The binder covers a mostly helical surface of an alkylhydroperoxidase family enzyme with a CxxC motif, where exposed hydrophobic side chains lie among polar and basic ones. It is a 63-residue minibinder that presents two helices and the loop between them. All structures and binding effects here are computed rather than measured, so they may be mistaken.

Target sequence: MRLNEPRVQPVTDEELNEEQKSILDGFNEIARNLKLFRTILKYPNAFKALTAWGNYIQSKKNDLQGRKKEIVVLRTSWNTKAAYEWSHHSRIGLHAGLTADEIEAIKKDPDAHDWDPSERVLIKAVDDLYADDFVTNETWSEMTQHYSEKEMMDIVMTCGHYTQISRICNSFGIGLDEGAPRDEDLVKLA

Starting binder: MDIKRYKKLKELLKKLKEEKERYDKADPDDEDVNWFMAQYIPVNIETTENMIKQMEEEDAKNQ

Backbone model:
């Protein structure tokens, strides 16, 4: 890891004010202790804004769902070297129907694995966004063969959300949560 | 076995499973649902189940 300790320390129970306690009451006992949440919660207005947008991204109203969403998230976290994001989403991906072999394949060239074409193009779109903040005309044209306009908007917006989370996790030095998996390839990039 | 911790984990697991059912059945338009947190619930359940299993296995070894 590139940092020995967080640049922004997560808020402790002893440090919580009444507003922060009230916000945490909406989270279960495990989720309220996630270091990502405890770091951003130091500034409740930022936390509320992030969770308002995050609620859309995670809601059933987002047309990108299940294993396809997790392919986008995992490829984003791989490209951005976001060990924290990968740690949680490698498990979430398994629950969403990805196999361990597919999760490892997300680290590789999309053409090196036998992806369904609708899923391979998701990886290409994430790579385009990472390289240039622009889904190329070729990738976009291929996406239209598999996805509606609304789905393509949700793909781009979901990638953007997790790119923001990656910047937060990486730049603030947010450590892995206790008991969460540690990806050896991402740890080495520190 | 730490009986107090064990009972607390069992209660937590029950709450997490009830929460998952509520999330799975929730109306997409329900603005009171914390969708941001909900993405973690399956992993929270798995983690809690593993902690309980580990405690049960240690207790069985001591018998």
């Amino acid at each position: 890891m590139r940092l020995n300790e967080p640049r922004v320390q997560p808020v402790t129970d002893e440090e919580l004010n009444e507003e922060q306690k009230s916000i945490l009451d909406g989270f279960n006992e495990i989720a309220r202790n996630l270091k990502l949440f405890r770091t951003i919660l130091k500034y409740p207005n930022a936390f509320k804004a992030l969770t308002a947008w995050g609620n859309y991204i995670q809601s059933k109203k987002n047309d990108l769902q299940g294993r396809k969403k997790e392919i986008v998230v995992l490829r984003t976290s791989w490209n951005t070297k976001a060990a924290y994001e990968w740690s949680h989403h490698s498990r979430i991906g398994l629950h969403a129907g990805l196999t361990a072999d597919e999760i490892e394949a997300i680290k590789k060239d999309p053409d090196a694995h036998d992806w369904d074409p609708s899923e391979r193009v998701l990886i290409k779109a994430v790579d385009d966004l990472y390289a240039d903040d622009f889904v190329t005309n070729e990738t976009w044209s291929e996406m239209t063969q598999h996805y509606s306009e609304k789905e393509m908007m949700d793909i781009v917006m979901t990638c953007g959300h997790y790119t923001q989370i990656s910047r937060i996790c990486n730049s603030f030095g947010i450590g892995l949560d206790e008991g969460a998996p540690r990806d050896e390839d991402l740890v080495k990039l520190a | 076995m730490d009986i107090k911790r064990y009972k607390k984990l069992k209660e937590l697991l029950k709450k997490l499973k009830e929460e998952k059912e509520r999330y799975d059945k929730a109306d997409p338009d329900d603005e009171d649902v914390n969708w941001f947190m909900a993405q973690y619930i399956p992993v929270n359940i798995e983690t809690t189940e593993n902690m309980i299993k580990q405690m049960e296995e240690e207790d069985a070894k001591n018998q």

Initially, the binder's first helix lies against target Asn28, Glu29 and Ile30, and its loop passes target Lys60. Its second helix runs from target Asn55 past Phe37 toward Arg91 and His95. Each trial mutates the incumbent, the best design so far.

## Trial 1

p.Asn44Gln/p.Thr47Asp is predicted to strengthen binding. On the second helix, Gln44 keeps the hydrogen bond to target Asn28 and the packing on Ile30. Asp47 turns a hydrogen bond with target Arg91 into a salt bridge, and binder Glu46 now pairs with that arginine too. Charge complementarity is a plausible cause, though neither mutation is tested alone. Both enter the incumbent.

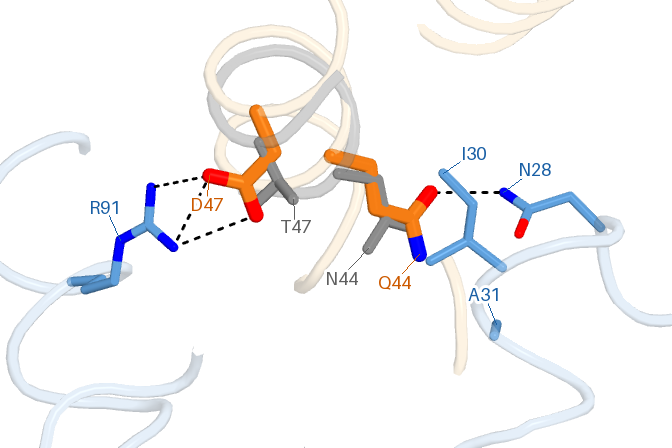
p.Asn44Gln/p.Thr47Asp, with old side chains gray, new ones orange, and target Asn28, Ile30 and Arg91 blue. Here and below, any dashes link polar atoms that lie close in one sampled model; the text counts only contacts that most of the models share.

## Trial 2

What p.Lys15His/p.Pro42Ala does to predicted binding is reduce it. Binder position 15 has no stable contact either way, and Ala42 touches target His95 as proline did. The cost may be indirect, since binder Leu12, Asn34 and Met37 lose packing along target residues 27 to 29.

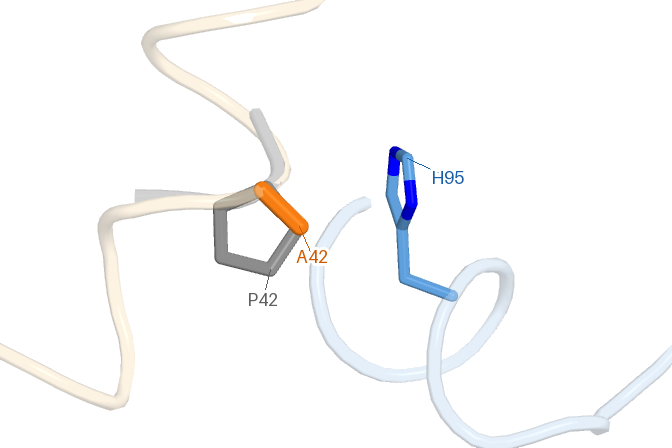
p.Pro42Ala beside target His95.

## Trial 3

p.Tyr40Trp/p.Glu46Asn is worth a look, because it severely impairs modelled binding. Trp40 retains target Leu34 and His88 but loses Phe37 and Ile92, perhaps because the indole fits poorly. Neutral Asn46 still rests on target His95, but gives up both the hydrogen bond to it and the Arg91 salt bridge.

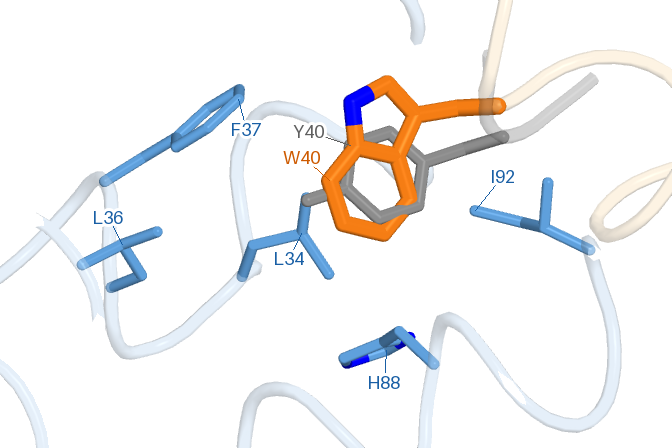
p.Tyr40Trp among target Leu34, Phe37, His88 and Ile92.

## Trial 4

p.Tyr23Arg/p.Met37Phe yields a much looser binder in the prediction. Arg23 preserves the main-chain hydrogen bond to target Lys60. Binder Met37 lay across target Phe27, Asn28 and Ala31; its rigid replacement keeps Phe27 but turns to target Phe37 and Phe47. Binder Glu19 and Asn34 lose their hydrogen bonds, suggesting that the ring disturbs its surroundings.

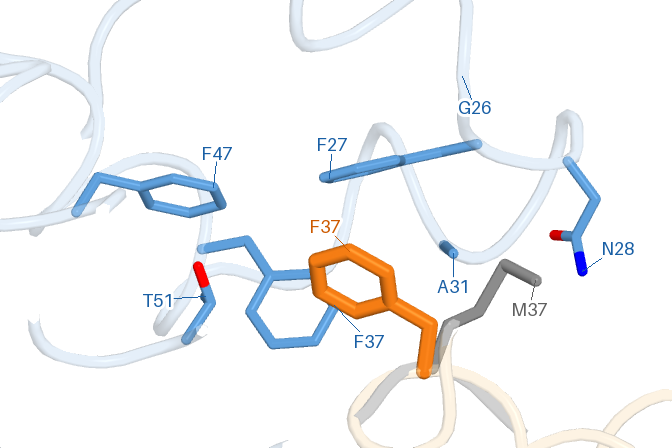
p.Met37Phe with target Phe27, Asn28, Ala31, Phe37 and Phe47.

## Trial 5

For p.Ile41Thr/p.Gln44Thr, the computed effect on binding is strongly unfavorable. Binder position 41 only grazes target Asn28 in either form. Thr44 keeps target Ile30 but no longer bonds to Asn28, and binder Leu16 leaves Ile30. A short, β-branched residue may sit badly at this helical position.

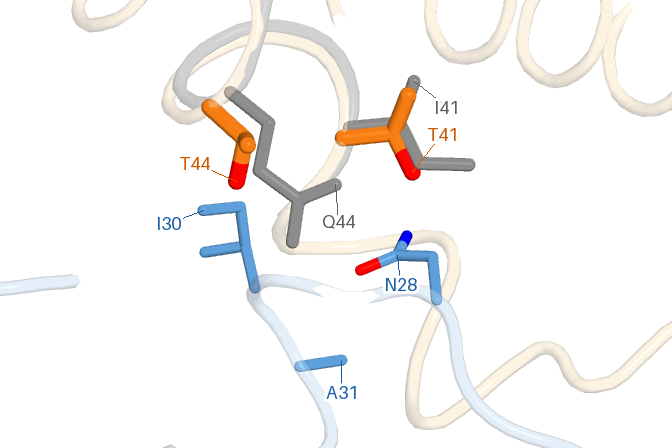
p.Ile41Thr/p.Gln44Thr near target Asn28, Ile30 and Ala31.

## Trial 6

The p.Phe36Val/p.Tyr40His variant is expected to bind better. Val36 keeps target Phe37, Gly54 and the main-chain bond to Asn55, while trading Thr51 for packing on Asn55. His40 holds target Leu34 and His88 but releases Phe37 and Ile92. Binder Gln39 picks up Ile92 and drops its bond to target His89. Smaller side chains may let the helix seat more comfortably, and both join the incumbent.

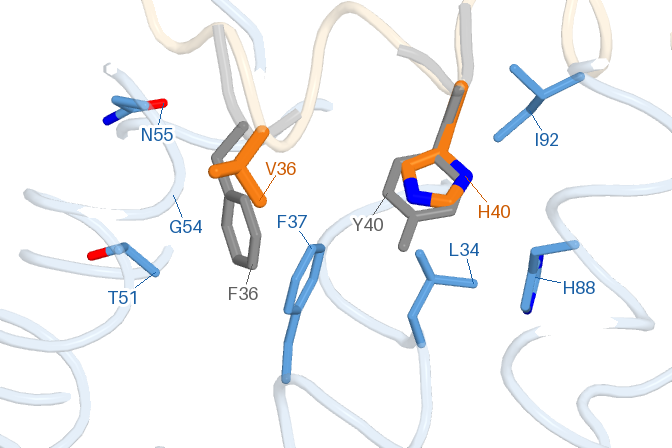
p.Phe36Val/p.Tyr40His facing target Leu34, Phe37, Gly54, Asn55 and His88.

## Trial 7

p.Tyr23Glu/p.Gln39Asn weakens predicted binding. Glu23 maintains the main-chain bond to target Lys60. The shorter Asn39 still bonds to target Gln58 and touches Ile92, but stops packing on Gln58. Binder Val36 also loses its bond to target Asn55, hinting at a shifted helix.

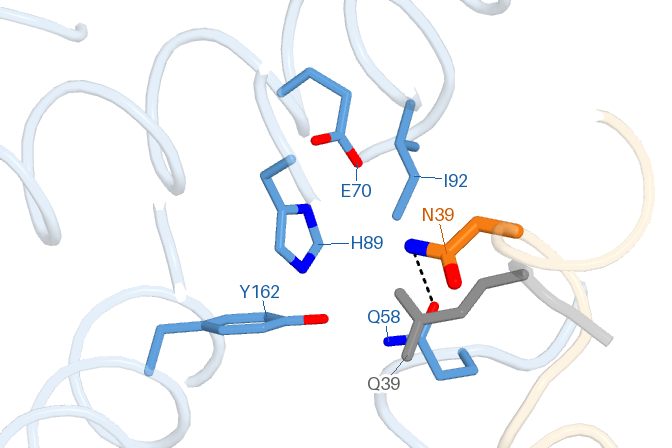
p.Gln39Asn near target Gln58, His89 and Ile92.

## Trial 8

What p.Glu19Gln/p.Gln44Met does to modelled binding is essentially nothing, so the incumbent stays. On the first helix, Gln19 keeps the hydrogen bond to target Asn28 but not the packing. Met44 gives up its own Asn28 bond and lies on target Ile30 and Ala31. Hydrophobic contact from a long, flexible chain may offset the lost bond.

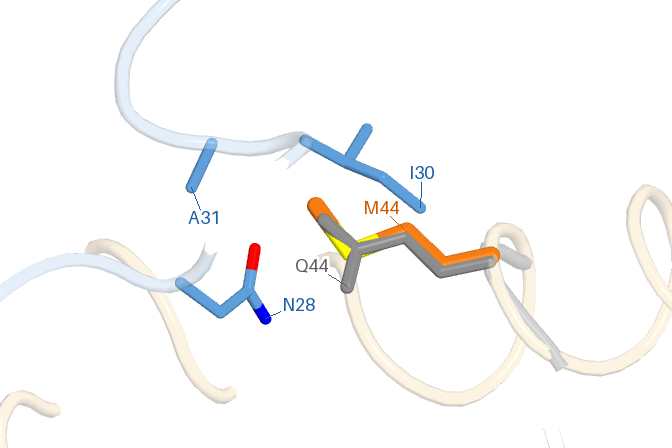
p.Gln44Met with target Asn28, Ile30 and Ala31.

## Trial 9

p.Pro42Ile/p.Val43Asn sharply impairs predicted binding. Ile42 still meets target His95. Val43 packed on target Arg91 and Ile92, whereas Asn43 abandons Ile92 and bonds to the main chain of His88. Binder Gln39, His40 and Glu46 also lose contacts nearby. An amide is probably a poor substitute for a nonpolar group against isoleucine.

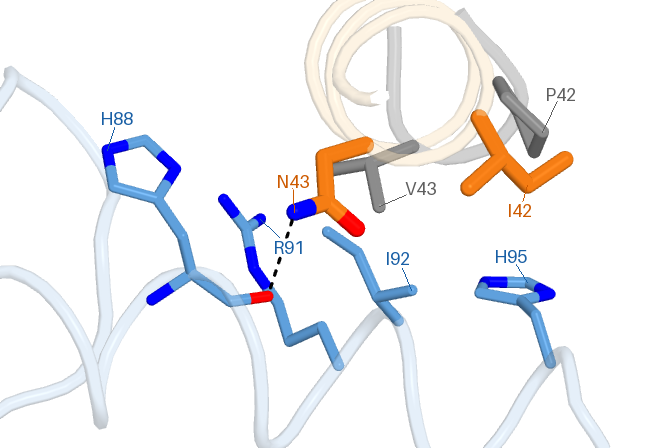
p.Pro42Ile/p.Val43Asn against target His88, Arg91, Ile92 and His95.

## Trial 10

p.Asp29Val/p.Glu46Leu yields a looser binder in the model. In the loop, Val29 packs on target Lys61, which the aspartate only brushes in the incumbent. Leu46, however, lacks any steady contact, forfeiting target Arg91 and His95. Losing the carboxylate seems the likelier cost.

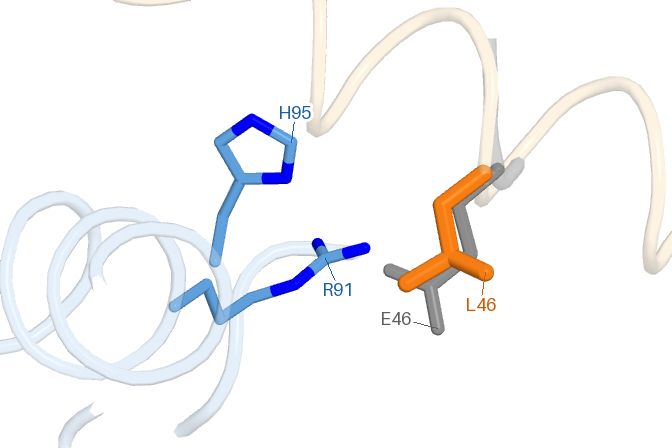
p.Glu46Leu near target Arg91 and His95.

## Trial 11

For p.Leu12Tyr/p.Glu31Trp, the predicted effect is strongly unfavorable. Tyr12 keeps target Ile30 but loses Glu29, and binder Leu16 comes off Ile30. Trp31 packs on target Tyr56 and Lys61, where glutamate had no lasting contact. That added surface apparently cannot make up for disturbed first-helix packing.

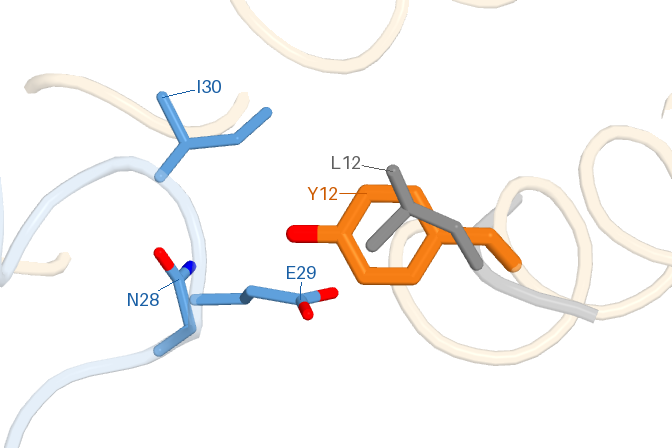
p.Leu12Tyr beside target Asn28, Glu29 and Ile30.

## Trial 12

The p.Ala26Arg/p.Val36Leu variant is expected to bind far worse. Arg26 retains the main-chain bond to target Lys60, but brings positive charge near that lysine. Leu36 keeps target Gly54 and Asn55 while exchanging Phe37 for Thr51. Both valine and phenylalanine touched target Phe37, so that contact may matter, although repulsion could also contribute.

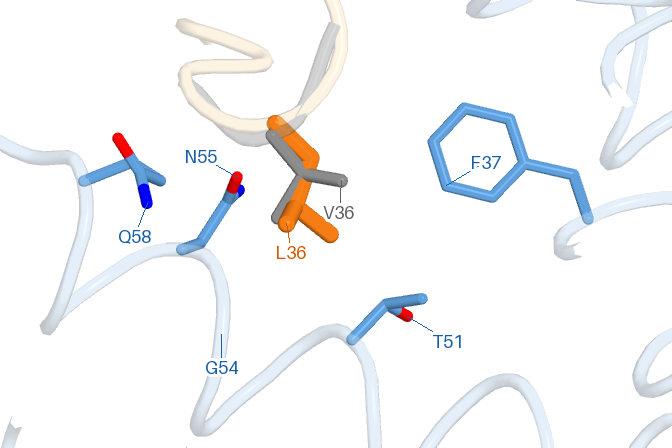
p.Val36Leu among target Phe37, Thr51, Gly54 and Asn55.

## Trial 13

p.Glu19Leu/p.Asn34Thr greatly weakens computed binding. Leu19 cannot hydrogen-bond to target Asn28 and scarcely reaches it. In the loop, Thr34 stays on target Phe27 but loses the bond to the Gly26 main chain. These polar links probably help position the binder, whose Leu16 also slips off target Ile30.

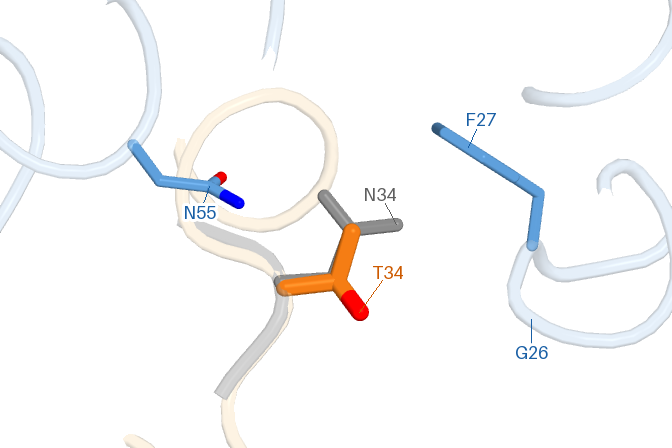
p.Asn34Thr near target Gly26, Phe27 and Asn55.

## Trial 14

What p.Leu12Ile/p.His40Glu does to predicted binding is reduce it. Ile12 keeps target Glu29 but loses Ile30. Glu40 preserves packing on target Leu34 and His88 and adds a hydrogen bond to His88, while binder Lys8 pairs with target Glu29. The lost packing, or the cost of desolvating a carboxylate beside leucine, may outweigh these gains.

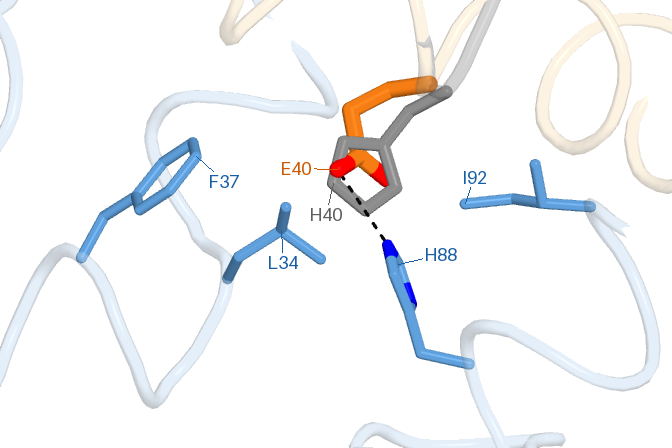
p.His40Glu among target Leu34, Phe37, His88 and Ile92.

## Trial 15

p.Glu19Pro/p.Tyr23Asp severely impairs modelled binding. Pro19 loses target Asn28 altogether and, lacking an amide hydrogen, probably distorts the first helix. Asp23 keeps its main-chain bond to target Lys60, but binder Asp24 and Ala26 lose theirs, consistent with a displaced loop.

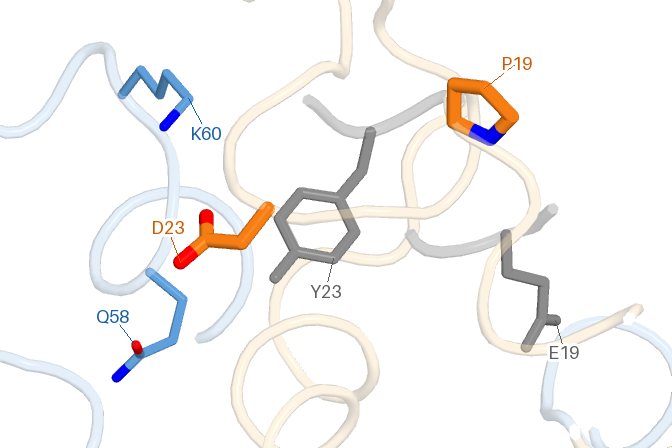
p.Glu19Pro/p.Tyr23Asp with target Gln58 and Lys60, the old binder superimposed on the new pose.

## Trial 16

p.Pro42Gln/p.Gln44Val yields a much looser predicted binder. Gln42 touches target His95 as proline did. Val44 keeps target Ile30 but lacks both glutamine's bond to Asn28 and methionine's reach to Ala31. This echoes threonine at the same position, though replacing binder Pro42 may contribute.

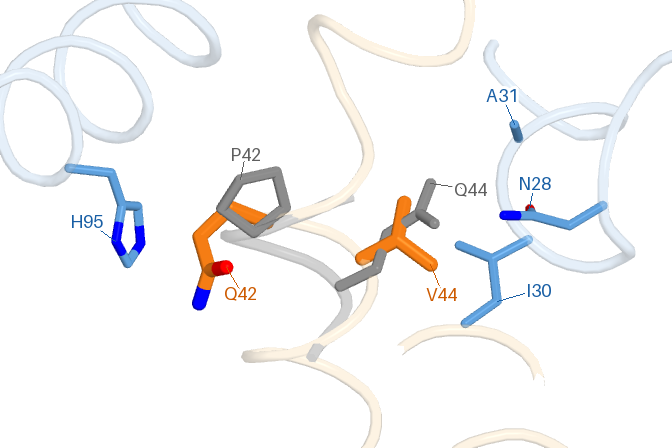
p.Pro42Gln/p.Gln44Val with target Asn28, Ile30, Ala31 and His95.

## Trial 17

For p.Leu16Tyr/p.Ala26Glu, the computed effect is strongly unfavorable. Glu26 preserves the main-chain bond to target Lys60. Tyr16 adds target Asn28 to its Ile30 contact, but binder Leu12 loses both Glu29 and Ile30. The larger ring may prop the first helix away from the target.

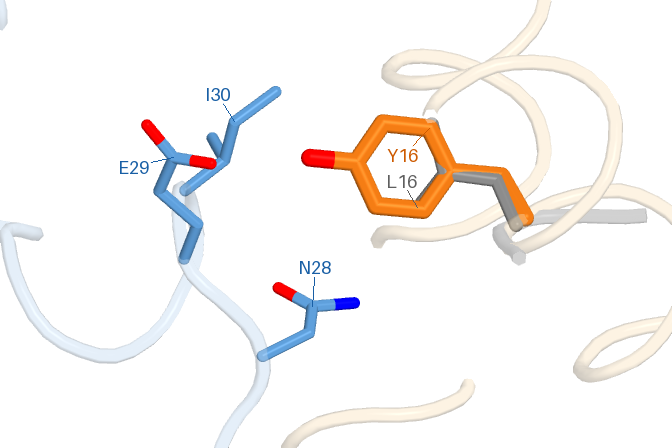
p.Leu16Tyr against target Asn28, Glu29 and Ile30.

## Trial 18

The p.Gln39Asn/p.Glu46Asp variant is expected to bind worse. Asn39 adds a bond to the main chain of target Gln58 but leaves Ile92. Asp46 still bonds to target His95, yet loses its packing there and the Arg91 salt bridge. Each side chain is a methylene shorter, which suggests that reach matters as well as chemistry.

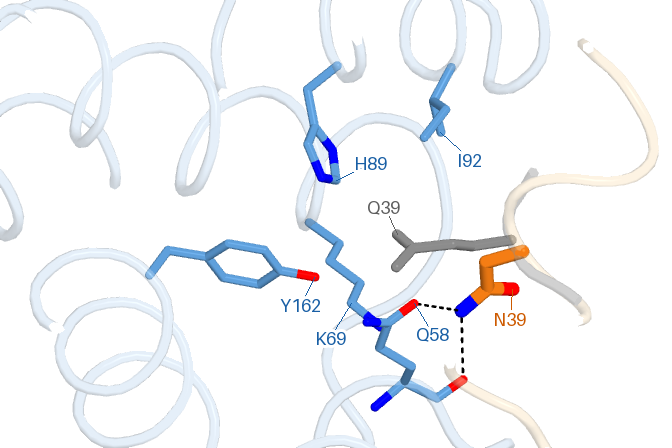
p.Gln39Asn near target Gln58, His89 and Ile92.

## What the target wants

The best design is the incumbent from trial 6, p.Phe36Val/p.Tyr40His/p.Asn44Gln/p.Thr47Asp. It has a confidently modelled interface and is predicted to bind far better than the start.

Final binder: MDIKRYKKLKELLKKLKEEKERYDKADPDDEDVNWVMAQHIPVQIEDTENMIKQMEEEDAKNQ

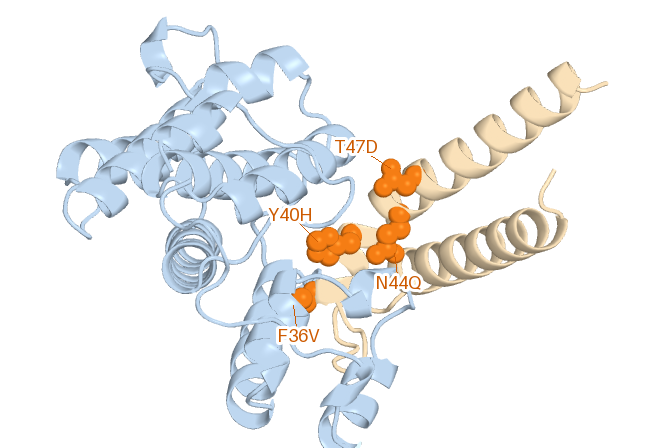
The final complex, with the target pale blue, the binder pale orange and the mutated side chains as orange spheres.

Because mutations come in pairs, individual preferences remain inferences. On the second helix, the predictions favor acidic Glu46 and Asp47 against target Arg91, nonpolar Val43 on target Ile92, and compact Val36 and His40 near target Phe37 and Leu34, respectively. They favor flexible Met37 over target Phe27, and Gln39 spanning target Gln58 and Ile92. Binder position 44 appears to suit a long, unbranched chain, either glutamine or methionine. Binder Trp35, never varied, lies along target Asn55 and Gln58 to Lys60.

Elsewhere, the models favor binder Leu12 and Leu16 on target Ile30, a hydrogen-bonding residue at binder position 19 for target Asn28, and binder Asn34 for target Gly26. The main chain of binder residues 23, 24 and 26 holds target Lys60.

The predictions argue against aromatics at binder positions 12, 16 and 37, tryptophan or glutamate at 40, β-branching at 44, proline at 19, and shortening 39 or 46. Every variant replacing binder Tyr23, Ala26 or Pro42 also fares worse, although their own contacts do not explain why.